Q: An aspartate in a loop marks this site on the target, a cation transporter from Bacillota, or possibly one domain of it. How does a nanobody meet it?

Target sequence: MKKETLEVTGMTCAACAKAVERHVNKVPGVVSANVNLATERLTVEYDETAAGISDIYEAVKKAGYGIREIQKKGRLSYP

Starting nanobody: EVQLQESGGGLVQAGGSLRLSCAASGSIDNFLILGWYRQAPGKQREVVAVIVSNGRINYVDSVKGRFTISRDNAKNTVYLQMNSLKPEDTAVYYCNVYWRTDPNEPEWGKGTLVTVSS

The predicted pose of the binder on its target:
């Protein structure tokens, strides 16, 4: 069981935050997904044998938003 | 400790149905997440269906509309109804449980083989 906090780009309203939570909660193995719109952070608790962090990234992208990469250089955000 | 035992696997023709059962040796009321997983030959184990303790149910896209996960609390049993089976559903099916009190020590069943012939 893993708990991760991610930075989500492009959320501008409460409906955006709810859409992200809804898409992430559809990933099999996700126990909870909570967006704090003020900090632009998504906190996810999930079964790592069912889902990987890449599945969470894809769900956020399907909702229409970006994830800031935790490493590397370059830029800290992607489309 | 609680032990899990799957049953109901077998050989079935494409388009057929099977119902898998996962019997727990004790109470599963303290679950955080219950699930069915499968592992096809030469592939990694993948999630099929889960029940979260808050009642939410999720399926992998390839089984949506065909498979149904459920549980019977009185019997401490989790079910997977598999309809419209396809050859790509061929795998060993496992049940598992993560506990609210020990979320890093899941219990796994031993698996039951499902073979779907074309």
């Amino acid at each position: 069981m893993k708990k991760e906090t991610l930075e989500v780009t492009g959320m501008t309203c409460a409906a955006c935050a709810k859409a992200v939570e809804r898409h992430v909660n559809k990933v099999p193995g996700v126990v909870s997904a909570n967006v704090n719109l003020a900090t632009e952070r998504l906190t996810v608790e999930y079964d790592e044998t069912a889902a990987g962090i890449s599945d969470i990234y894809e769900a956020v992208k399907k909702a229409g938003y970006g994830i800031r990469e935790i490493q590397k250089k370059g830029r800290l955000s992607y489309p | 400790e609680v032990q899990l035992q799957e049953s109901g696997g077998g050989l079935v023709q494409a388009g057929g149905s099977l119902r898998l059962s996962c019997a727990a040796s004790g109470s599963i009321d303290n679950f955080l997440i219950l699930g069915w997983y499968r592992q096809a030959p030469g592939k990694q184990r993948e999630v099929v269906a889960v029940i979260v303790s808050n009642g939410r149910i999720n399926y992998v896209d390839s089984v949506k509309g065909r498979f149904t996960i459920s549980r019977d609390n009185a019997k401490n049993t989790v079910y997977l109804q598999m309809n419209s089976l396809k050859p790509e559903d061929t795998a060993v099916y496992y049940c598992n449980v993560y506990w609210r009190t020990d979320p890093n020590e899941p219990e796994w069943g031993k698996g039951t083989l499902v073979t779907v012939s074309s």

A: The binder's Y37 and Y98 hydrogen-bond to that aspartate, the target's D47. Nearby, binder L32, I33 and V52 rest on target V31, and binder R56 and N58 bond to the backbone at target N25. Numbering is sequential along each chain, not an antibody scheme. All structures and binding effects here are computed, not measured, and may be mistaken.

Q: What does N58H with Y59I, in CDR2, do?

A: It scores far below the start, with no reliable pose. N58 bonds to the target's N25 backbone and lies against K26 and P28, while Y59 only grazes P28. Histidine may fit poorly there, but the edits cannot be separated.

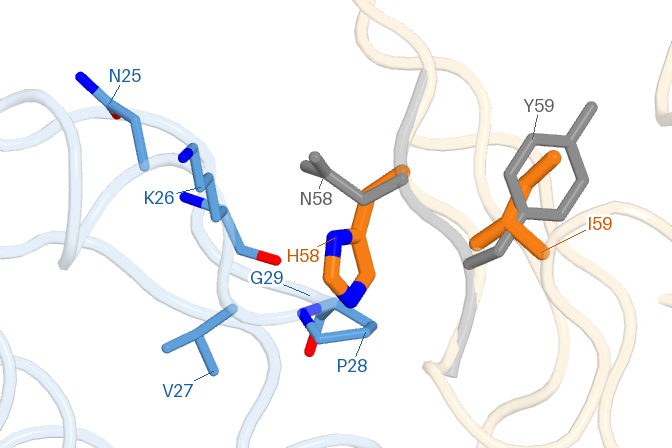
N58H and Y59I overlaid on the earlier pose near target N25 to G29, with old side chains gray, new ones orange and target residues blue. Here and below, any dashes link polar atoms that lie close in one sampled model; the description keeps to bonds found in a majority of the models.

Q: And I33V, in CDR1?

A: It is predicted to impair binding severely. Isoleucine sits against target G29 and V31; with valine, no convincing complex forms. That is a lot for one methyl group, and the contacts do not explain it.

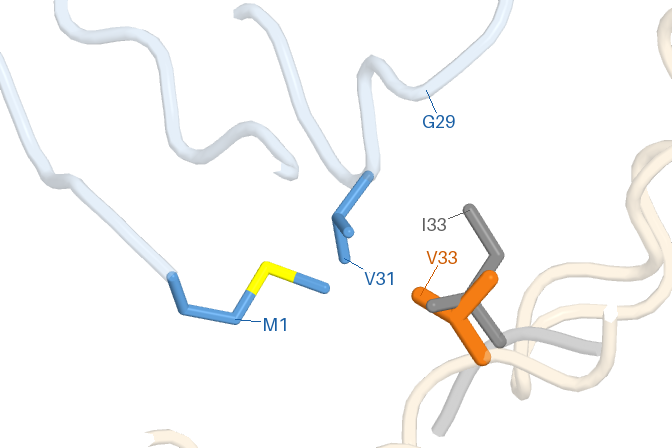
I33V beside target M1, G29 and V31.

Q: What about I33T?

A: It scores level with the start. Threonine only brushes target M1 and V31, but binder V50 now meets target G29 and binder N58 meets target V27, which may compensate.

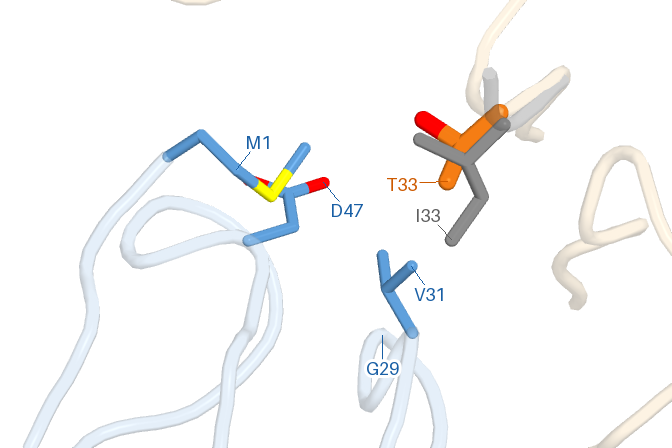
I33T beside target M1, G29, V31 and D47.

Q: How does V50H in CDR2 fare with N104W in CDR3?

A: The pair is strongly disfavored by the calculation. V50 skims target P28 and G29, and N104 skims target M1; the mutant has no dependable pose. Either larger ring could crowd the interface.

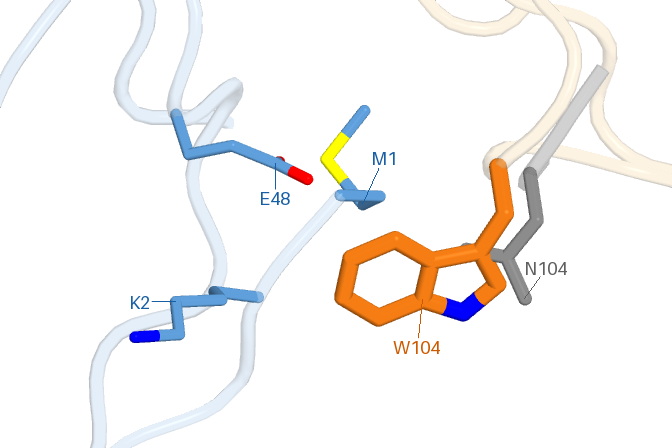
N104W overlaid on the earlier pose near target M1, K2 and E48.

Q: What happens with N54F, in CDR2?

A: Predicted affinity decreases. N54 has no lasting target contact, yet phenylalanine leaves the pose uncertain. Lost contacts cannot account for this; the ring may disturb the loop.

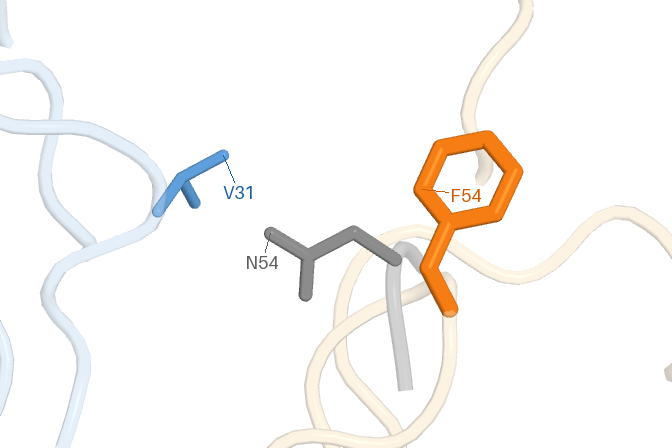
N54F near target V31.

Q: And L32F, in CDR1?

A: It is computed to be highly unfavorable. Leucine rests on target V31, whereas the mutant finds no trustworthy placement. A rigid ring may suit that spot less well.

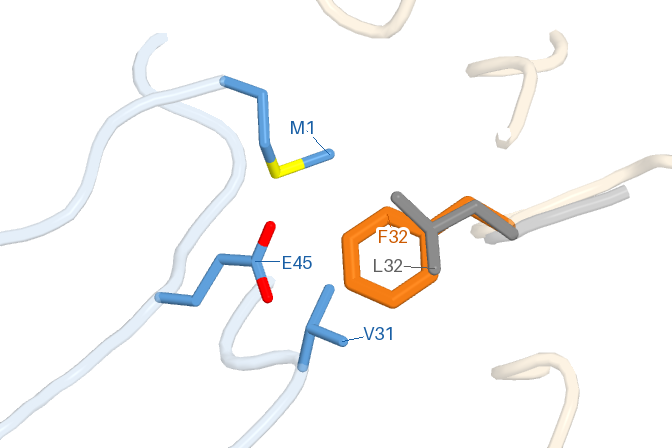
L32F overlaid on the earlier pose near target M1, V31 and E45.

Q: What about I33V together with Y98T, in CDR3?

A: This mutant scores above the start and becomes the best design so far. Residue 33 shifts from target G29 and V31 to D47. T98 keeps tyrosine's hydrogen bond and packing with D47 but loses target M1, and binder Y37 no longer bonds to D47. Since I33V alone is disfavored, the smaller residue at 98 may let valine settle differently, though Y98T is untested alone.

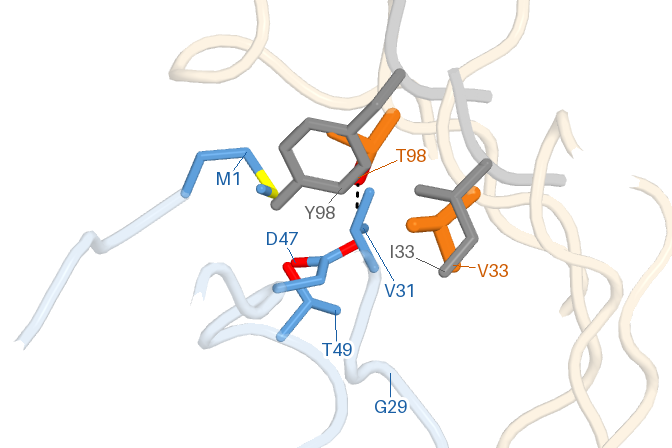
Y98T and I33V near target M1, V31, D47 and T49.

Q: With both edits carried forward, what does L32K do?

A: Predicted affinity is about unchanged, so leucine stays. Lysine lies against target M1 and V31, as leucine now does, and binder T98 picks up M1. Lysine's flexible hydrocarbon stem can plausibly stand in for leucine.

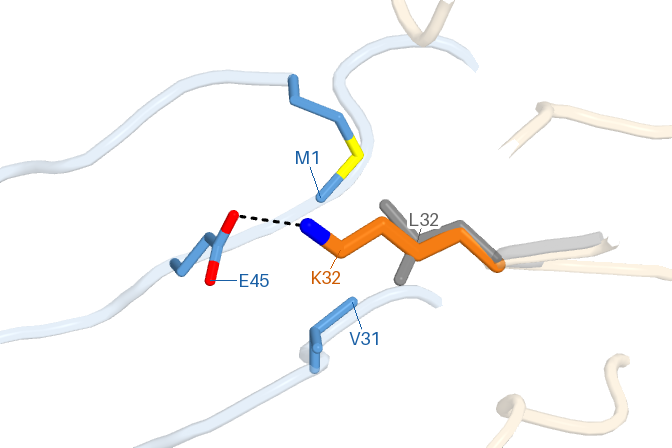
L32K beside target M1, V31 and E45.

Q: And T98R?

A: It is predicted to improve binding, and is kept. Threonine engages only target D47. Arginine forms salt bridges with D47 and E48, hydrogen-bonds to T49, and packs against M1 and D47. Its length and positive charge appear well matched to this acidic loop.

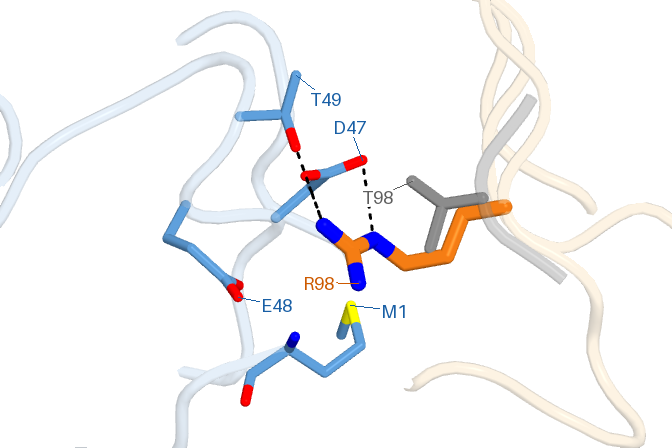
T98R beside target M1, D47, E48 and T49.

Q: How does N58T compare?

A: It scores alongside the best design so far and is not adopted. Threonine retains target K26 and P28 but gives up V27 and the N25 backbone bond. Binder N104 gains a bond to the target's M1 backbone. Asparagine's bond therefore seems dispensable.

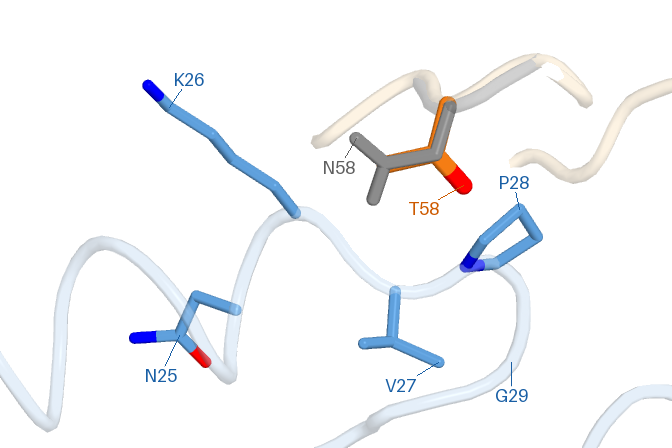
N58T beside target N25 to G29.

Q: What does V33Y do?

A: Predicted affinity decreases sharply. Tyrosine keeps target D47 and adds G29, while binder Y37 gains bonds to target D47 and T49, and binder N104 to the M1 backbone. However, binder R98 loses its links to target E48 and T49, and binder L32 leaves M1. The ring probably displaces contacts worth more than those it brings.

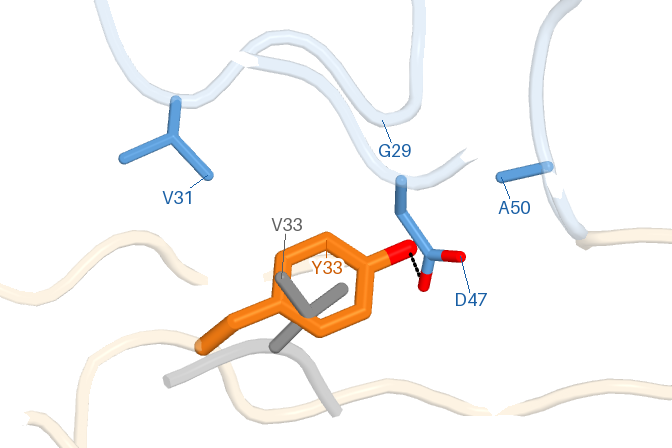
V33Y beside target G29, V31, D47 and A50.

Q: And N58L with R98Y?

A: The mutant scores far below the best design so far, with no credible pose. Leucine cannot make asparagine's side-chain bond to the target's N25 backbone, and tyrosine cannot form arginine's salt bridges with D47 and E48. It also restores the V33 and Y98 pairing disfavored earlier, but neither edit is isolated here.

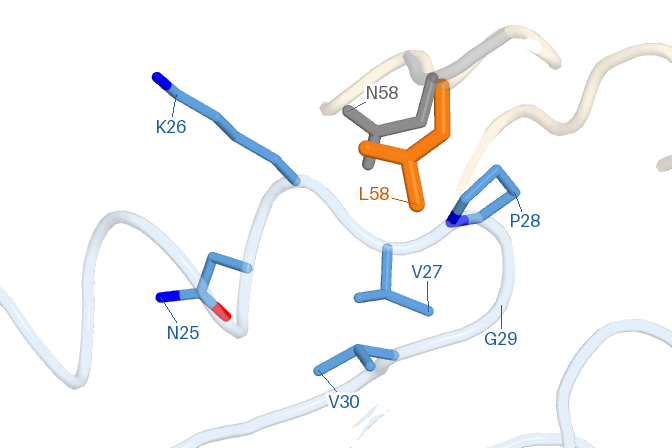
N58L overlaid on the earlier pose near target N25 to V30.

Q: What does L32F do now that V33 and R98 are present?

A: The calculation disfavors it again, though less heavily. Phenylalanine touches target M1 and V31 just as leucine does, so the contacts offer no explanation. With lysine tolerated, ring shape is a likelier problem than length.

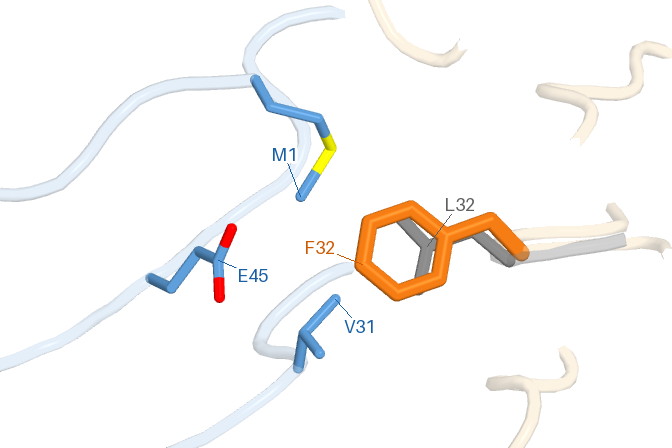
L32F beside target M1, V31 and E45.

Q: What about P106M, in CDR3?

A: It is computed to be favorable, giving a new best design so far. Proline has no steady contact, and methionine only grazes target T49. That hardly explains the gain; removing proline's backbone constraint may let the loop sit better.

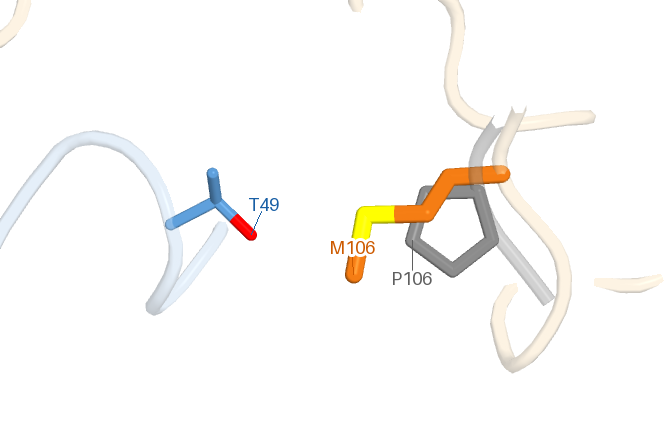
P106M near target T49.

Q: And V33Y with V52I, in CDR2?

A: They are predicted to impair binding greatly. V33 rests on target D47 and V52 on target V31; with both enlarged, no reliable pose emerges. V33Y is already disfavored without V52I, so isoleucine's own effect is unknown.

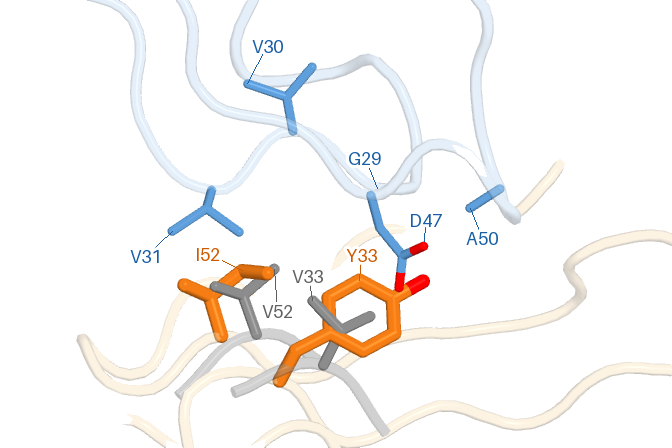
V33Y and V52I near target G29, V31, D47 and A50.

Q: How does N54S fare?

A: The calculation is essentially indifferent, and N54 stays. Asparagine now just brushes target V31, serine makes no lasting contact, and binder R56 gains bonds to the target backbone at N25 and V31. A small polar residue seems acceptable here, unlike phenylalanine.

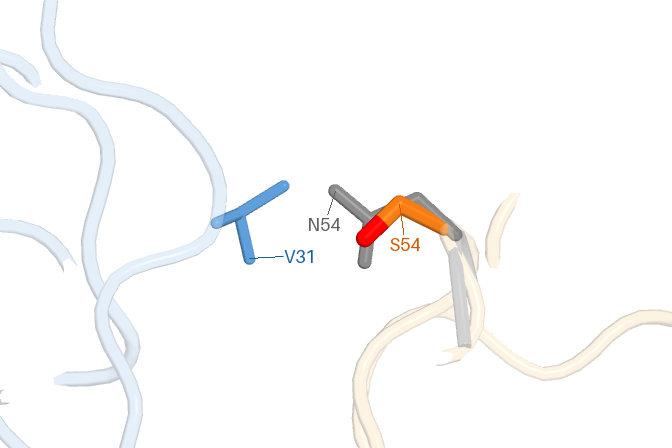
N54S near target V31.

Q: Which design is best overall?

A: The one with I33V, Y98R (by way of threonine) and P106M. It scores far above the start, and its interface is modelled with confidence.

Final nanobody: EVQLQESGGGLVQAGGSLRLSCAASGSIDNFLVLGWYRQAPGKQREVVAVIVSNGRINYVDSVKGRFTISRDNAKNTVYLQMNSLKPEDTAVYYCNVRWRTDPNEMEWGKGTLVTVSS

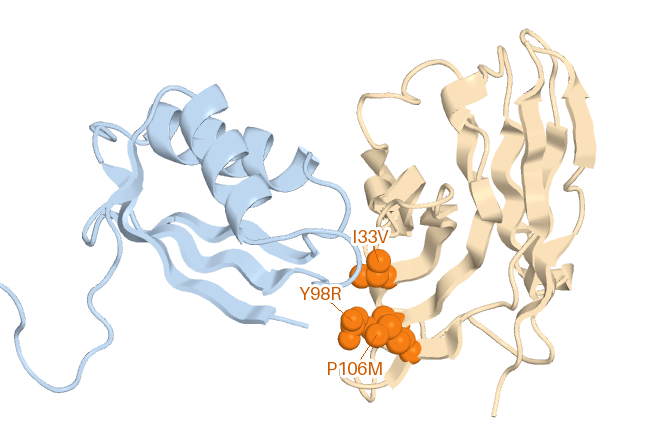
The final complex, with the target pale blue, the binder pale orange and side chains that differ from the start as orange spheres.

Q: So what does this target want from a binder?

A: The predictions favor a long, positive side chain at binder position 98, with arginine reaching target D47, E48 and T49. Beside it they favor a compact residue at 33, although valine helps only in designs without Y98. Position 32 takes leucine or lysine against target M1 and V31, and methionine is preferred to proline at 106.

On the other flank, binder R56 hydrogen-bonds to target N25 and the V30 backbone, and a small polar residue at 58, asparagine or threonine, lies against target K26 and P28. Binder V47 and V50 also cover target P28, V52 covers V31, P103 meets M1, and Y37 and W108 meet T49, though none of these is varied alone.

The predictions argue against aromatic rings at 32, 33 and 54, and against extra contacts that come at the expense of arginine's hold on the acidic loop.